# Mutating a minibinder against a Micrococcus LytR/CpsA/Psr protein

The target is the LytR/CpsA/Psr regulator C-terminal domain-containing protein from Micrococcus.

Target sequence: MRGTHVTVYNATRSQGLAASYAQRLTSAGYTSVDAKNWSGYGIQSSTVLYNGSANKAAAEAVGKELGFPVMQTPNLQVNGVAVVVTG

Starting binder: NNMENFSEEDKKIIEEAKKLIDKAQAEGKSDSLTIYMAYLLYQFENGMLPGITAKKLKEKFEELIKKEQ

Predicted structure:
Amino acid sequence: MRGTHVTVYNATRSQGLAASYAQRLTSAGYTSVDAKNWSGYGIQSSTVLYNGSANKAAAEAVGKELGFPVMQTPNLQVNGVAVVVTG
Amino acid sequence: NNMENFSEEDKKIIEEAKKLIDKAQAEGKSDSLTIYMAYLLYQFENGMLPGITAKKLKEKFEELIKKEQ
């Protein structure tokens, strides 16, 4: 269930924010979670993004766990689910 | 503006914008750029960018790809 890969992108200048969200997901049972930095594009609030029906259930579960809206985005070629955090 | 009624011309431009996301990914552009483009497309398709045309969205995507080095 929670084997889908999740990448958390830090859209803030606060060091370690994506890593702390990644740890929260790992503690919730997600077995494959990465944290990465985000290069400067202005997303207004934290969001979960996915493409493909295979990722929908995981994206919705991540959104529920973190309290973020979930966006199905066409043509996105990330591994699994992307989370962009702004605070 | 009524964002749910895309003309056939607008639908073609939207498909071209989607191909620009594919192109950015094939060219090795950053995850940040490609995720942002996908986020903007979602907003556009759901009427969250009032006053923005499909043509302007595509032009924005082209600008974003060009500016990222």

All structures here are computed, and each outcome reflects a prediction about the interface, with no affinity measured.

1. Gln25Asn/Glu68Asp comes out about level with the starting design, which remains the current lead. In binder helix 1, the shorter amide at 25 keeps its hydrogen bond to the backbone of target Asn75 but loses that to Gln77. Loop residue Asp68 gains a bond to target Tyr41, so the changes may offset each other.

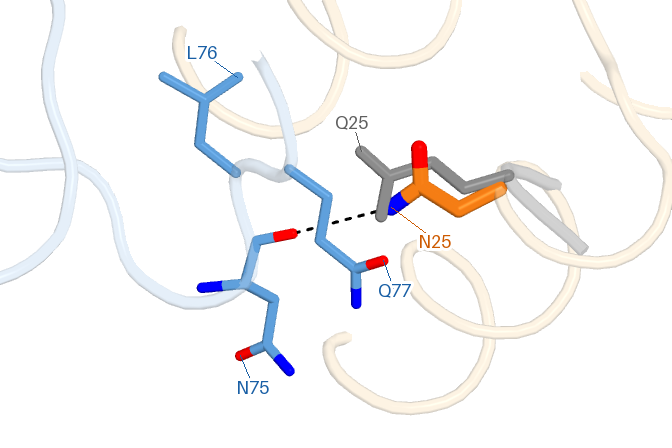
Gln25Asn beside target Asn75, Leu76 and Gln77, with the old side chain gray, the new one orange and target residues blue. Only one of the repeated predictions is pictured each time, with dashes for its possible hydrogen bonds; the text goes by what most predictions agree on, which may be fewer bonds.

2. Ile35Phe/Glu45Gln falls far behind in the prediction, and the mutant cannot be placed reliably on the target. Ile35, in helix 2, normally sits among target Tyr9, Trp38, Leu49 and Val78, whereas Glu45 only grazes target Pro74. A ring fitting poorly in that hydrophobic pocket is the likelier cause, though the mutations are not separated.

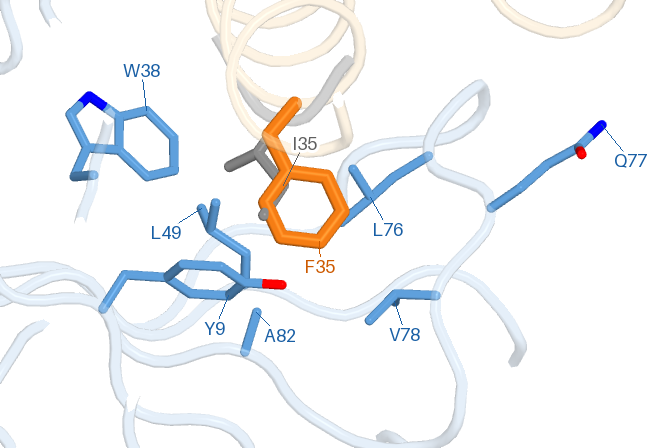
Ile35Phe among target Tyr9, Trp38, Leu49 and Val78.

3. Gln25His/Leu41Ile comes out ahead and becomes the current lead. His25 rests against target Gln77 without the old backbone hydrogen bonds, and Ile41 keeps leucine's contact with target Pro74. Binder Asp22 and Thr34 now engage Gln77, and binder Tyr42 reaches target Thr73. The gain may come from this resettling, but neither mutation can claim it alone.

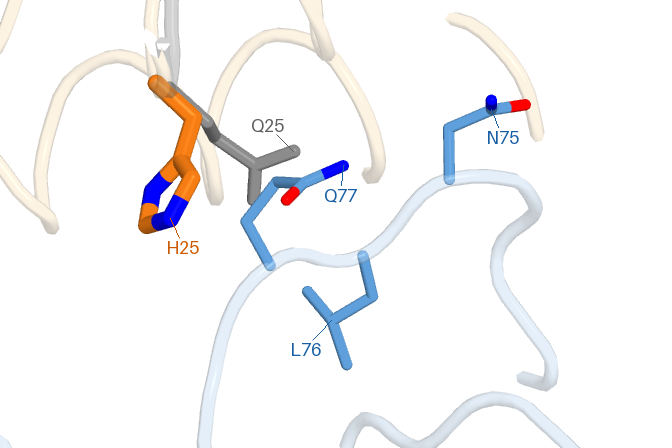
Gln25His near target Asn75, Leu76 and Gln77.

4. With Ser32Pro/Glu68Leu, the design drops far behind. Ser32, early in helix 2, hydrogen-bonds to target Ser39, and Glu68 to target Tyr41; their replacements offer only nonpolar contact. Binder Asp31 also loses its hydrogen bond to target Tyr9 and salt bridge to Lys36, suggesting that proline disturbs its neighbor too.

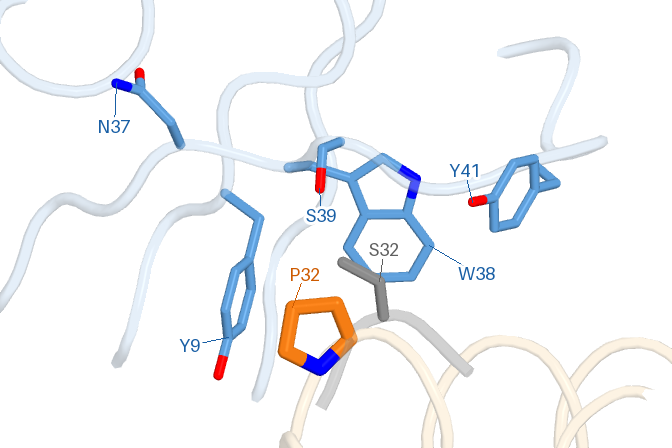
Ser32Pro beside target Tyr9, Trp38, Ser39 and Tyr41.

5. The prediction puts Ile21Leu/Ser32Val/Ile41Met/Glu68Asp behind the current lead. Leu21 still meets target Asn75, but Val32 lies against aromatic rings without bonding to target Ser39. Met41 lets go of target Pro74, and Asp68 hardly reaches target Tyr41. Any of these losses could contribute.

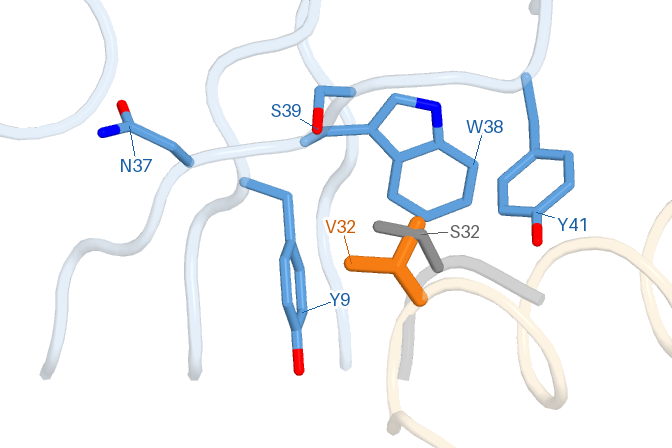
Ser32Val with target Tyr9, Trp38, Ser39 and Tyr41.

6. Ile21Trp/His25Gln/Leu33Tyr/Tyr39Gly ends up far behind, with no dependable model of the complex. Glycine removes the helix 2 ring that covers target Ile43, Leu49 and Met71, and it generally destabilizes helices. That is a plausible cause, although the bulkier residues at 21 and 33 could also interfere.

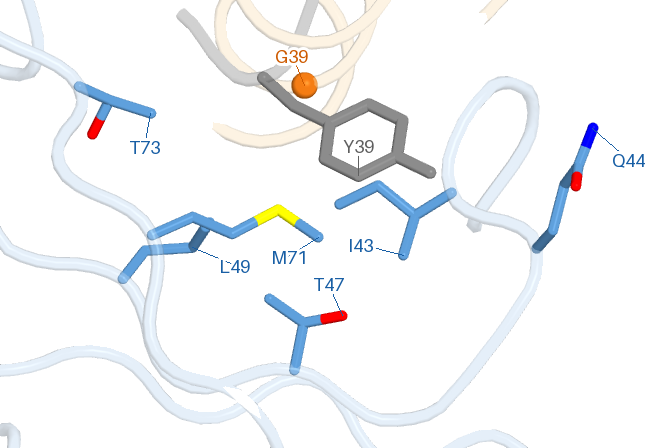
Tyr39Gly opposite target Ile43, Leu49 and Met71.

7. Leu33Met/Ile35Phe/Ala38Ser/Tyr42Phe also comes out far behind. Met33 and Phe42 keep their predecessors' partners, Phe35 additionally reaches target Ala82, and Ser38 adds hydrogen bonds to the backbone of target Pro74 and Leu76. Only binder Thr34's contact with target Gln77 disappears, so the contacts do not explain the result. Phe35, shared with mutant 2, is a suspect.

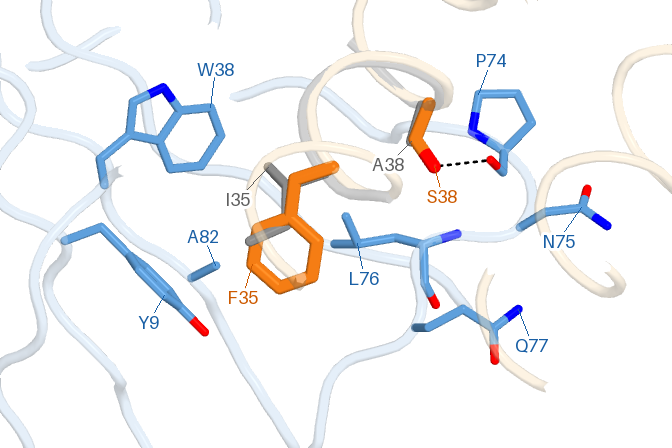
Ile35Phe and Ala38Ser with target Tyr9, Trp38, Pro74, Leu76 and Ala82.

8. Tyr42Val moves ahead in the prediction and is carried forward. Valine touches target Met71 and Thr73 from helix 2 just as tyrosine does, so the ring appears dispensable. Elsewhere, binder Asp31 gains target Val78 while binder Ile35 loses target Leu49, among other shifts. These exchanges give no clear reason for the gain.

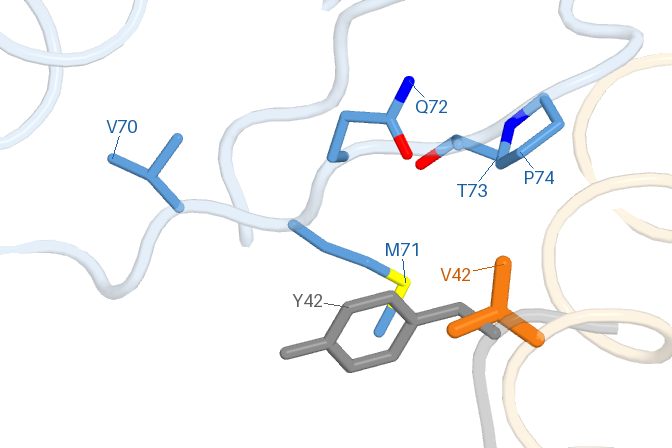
Tyr42Val beside target Met71, Gln72 and Thr73.

9. Leu33Ile/Leu64Asn comes out behind. The two leucines, from helices 2 and 3, both lean on target Tyr41. Ile33 no longer holds that contact, and Asn64 keeps it with a polar amide. Binder Ser32 also slips off the ring, which probably prefers the original hydrophobic cover.

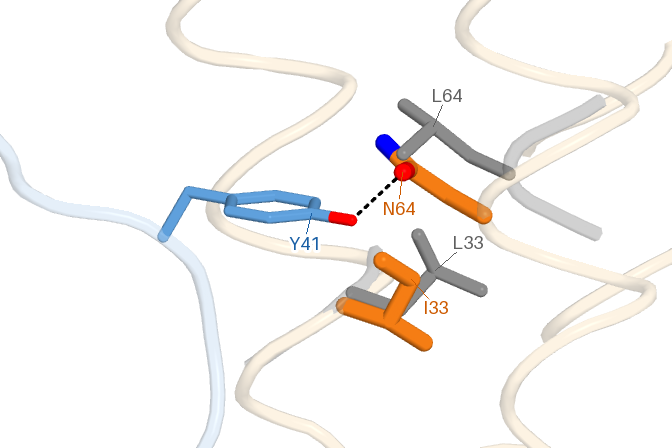
Leu64Asn and Leu33Ile around target Tyr41.

10. Lys18Met/Tyr36Ala/Tyr39Val/Glu68Gln trails far behind the current lead. Ala36 touches target Trp38 and Tyr41 but loses Gly42, while Val39 falls short of target Met71. Met18 only brushes target Asn75, and the hydrogen bond from 68 to target Tyr41 is gone. The cost may be cumulative, as two large helix 2 side chains shrink and the outer contacts loosen.

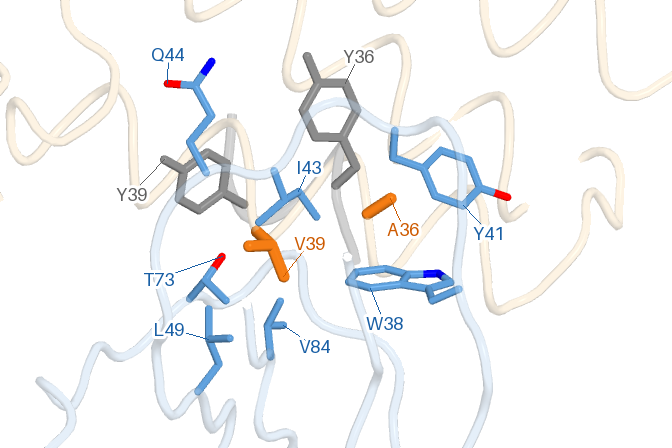
Tyr39Val and Tyr36Ala facing target Trp38, Tyr41, Ile43 and Leu49.

11. Ser32His, on its own, lands behind in the prediction. Histidine still lies against target Trp38 and Tyr41 but makes none of serine's hydrogen bonds to Ser39. Proline and valine lose those bonds too, so this site seems to call for a small hydroxyl that can approach the target loop closely.

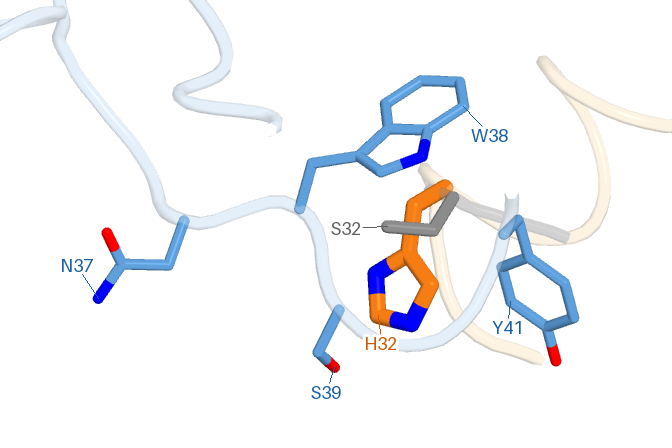
Ser32His next to target Trp38, Ser39 and Tyr41.

12. Asp31Met/Ile35Glu falls far behind and yields no trustworthy binding geometry. Methionine cannot reproduce Asp31's salt bridge to target Lys36 and is a poor hydrogen-bond partner for Tyr9. Glu35 would bury a charge in the hydrophobic pocket. Either could be enough.

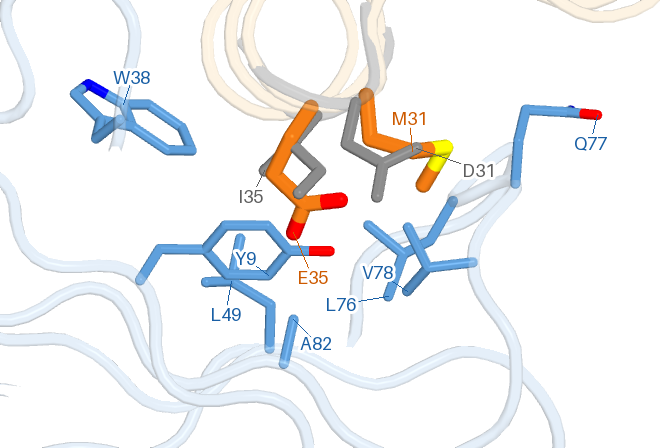
Ile35Glu and Asp31Met, overlaid on the earlier design's pose, with target Tyr9, Trp38, Leu76 and Val78.

13. His25Asn/Ala38Ser/Val42Tyr/Gln43Met comes out ahead and takes over as the current lead. Where Ala38 merely skims the target, Ser38 hydrogen-bonds to target Thr73 and the backbone of Thr73 and Pro74, and rests on Leu76. Asn25 and the restored Tyr42 keep the existing partners, Met43 stays peripheral, and binder Lys18 and Asp22 gain bonds to target Asn75. Serine satisfying the loop's polar groups is an attractive explanation, but it is never tested alone and does not rescue mutant 7.

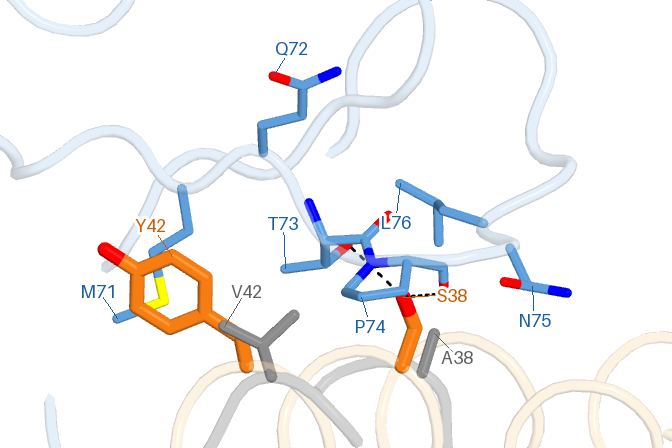
Ala38Ser and Val42Tyr along target Met71, Thr73, Pro74 and Leu76.

14. For Ile21Glu/Ser38Thr, the prediction is far behind, with no convincing placement on the target. Threonine retains a hydroxyl, but its extra methyl may crowd the target loop around Thr73. Glu21 meanwhile puts a charge where isoleucine lies against target Asn75. The two effects cannot be told apart.

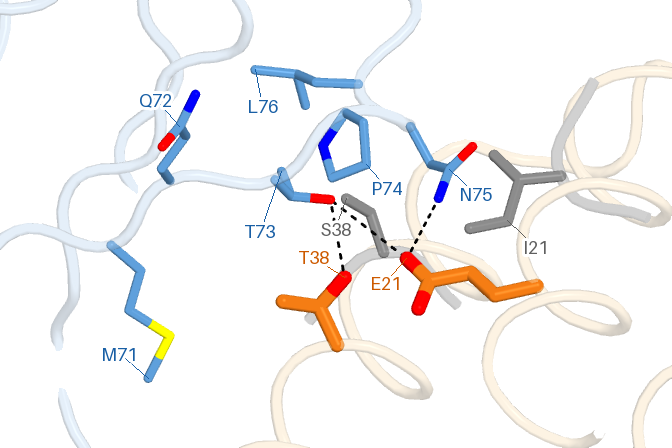
Ser38Thr and Ile21Glu near target Thr73, Pro74, Asn75 and Leu76.

15. Ser32Tyr/Ile35Leu/Met43Ile/Leu64Lys comes out far behind, and its complex is too uncertain to read. It replaces the serine bonded to target Ser39 with a large ring, reshapes the pocket residue at 35, and swaps a leucine on target Tyr41 for a charge. Each seems likelier to matter than the marginal position 43.

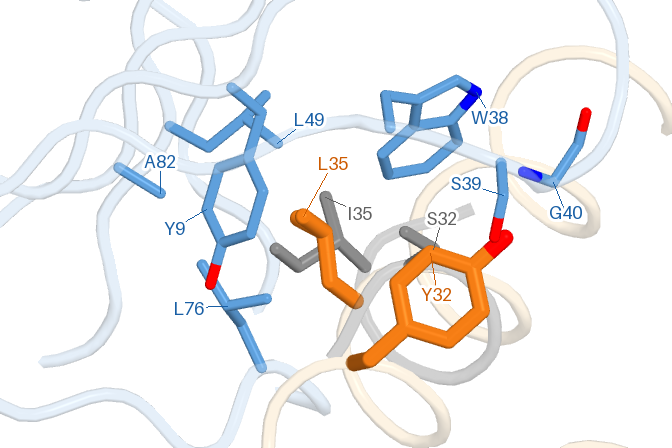
Ile35Leu and Ser32Tyr with target Tyr9, Trp38, Ser39 and Leu49.

16. Ile35Met alone puts the design far behind. Methionine meets the same target residues, Tyr9, Trp38, Leu49, Leu76 and Val78, yet binder Ser38 loses its bonds to target Thr73 and binder Tyr36 leaves target Trp38. Hydrophobicity appears insufficient: isoleucine's compact, beta-branched shape may seat helix 2 so that its neighbors can engage.

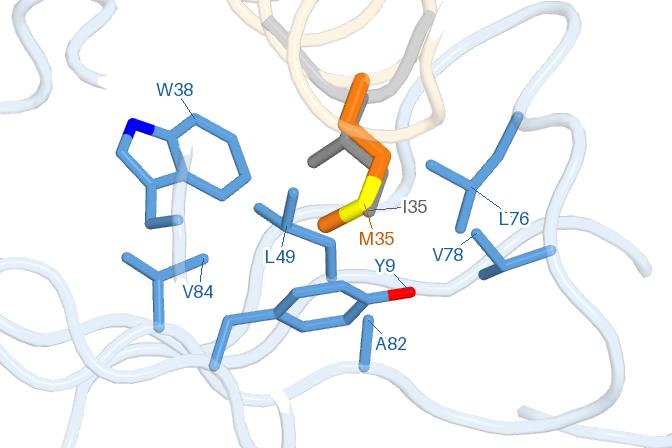
Ile35Met among target Tyr9, Trp38, Leu49, Leu76 and Val78.

The best design is mutant 13, which comes out far ahead of the start and has a confidently predicted interface. Its net mutations are Gln25Asn/Ala38Ser/Leu41Ile/Gln43Met.

Final binder: NNMENFSEEDKKIIEEAKKLIDKANAEGKSDSLTIYMSYLIYMFENGMLPGITAKKLKEKFEELIKKEQ

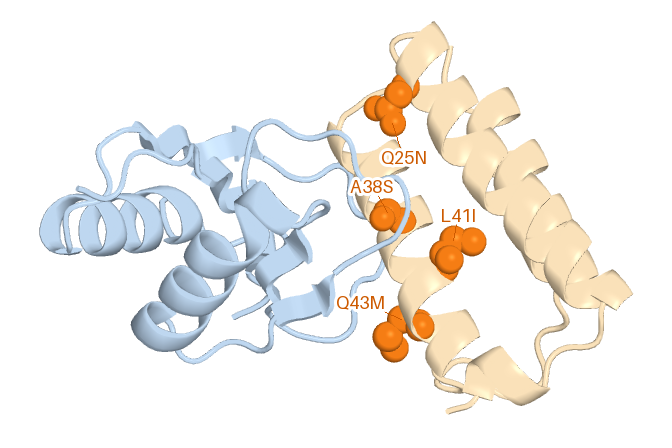
The final complex, with the target pale blue, the binder pale orange and side chains that differ from the start as orange spheres.

The predictions favor a binder anchored through helix 2, with isoleucine at 35 in the target's hydrophobic pocket. Short polar side chains flank it: Asp31 for target Tyr9 and Lys36, Ser32 for target Ser39, and probably Ser38 for the target loop at Thr73. Mutants with several changes suggest keeping the binder's tyrosines at 36 and 39, and its leucines at 33 and 64 around target Tyr41. Helix 1 holds target Pro74, Asn75 and Gln77 through Lys18, Ile21, Asp22 and a polar residue at 25. Positions 25 and 42 allow some choice.

The predictions disfavor aromatic, charged or differently shaped aliphatic residues at binder position 35, and larger side chains or proline at 32. Less directly, they argue against trimming the tyrosines at 36 and 39, removing the charge at 31, or putting polar groups at 21 and 64.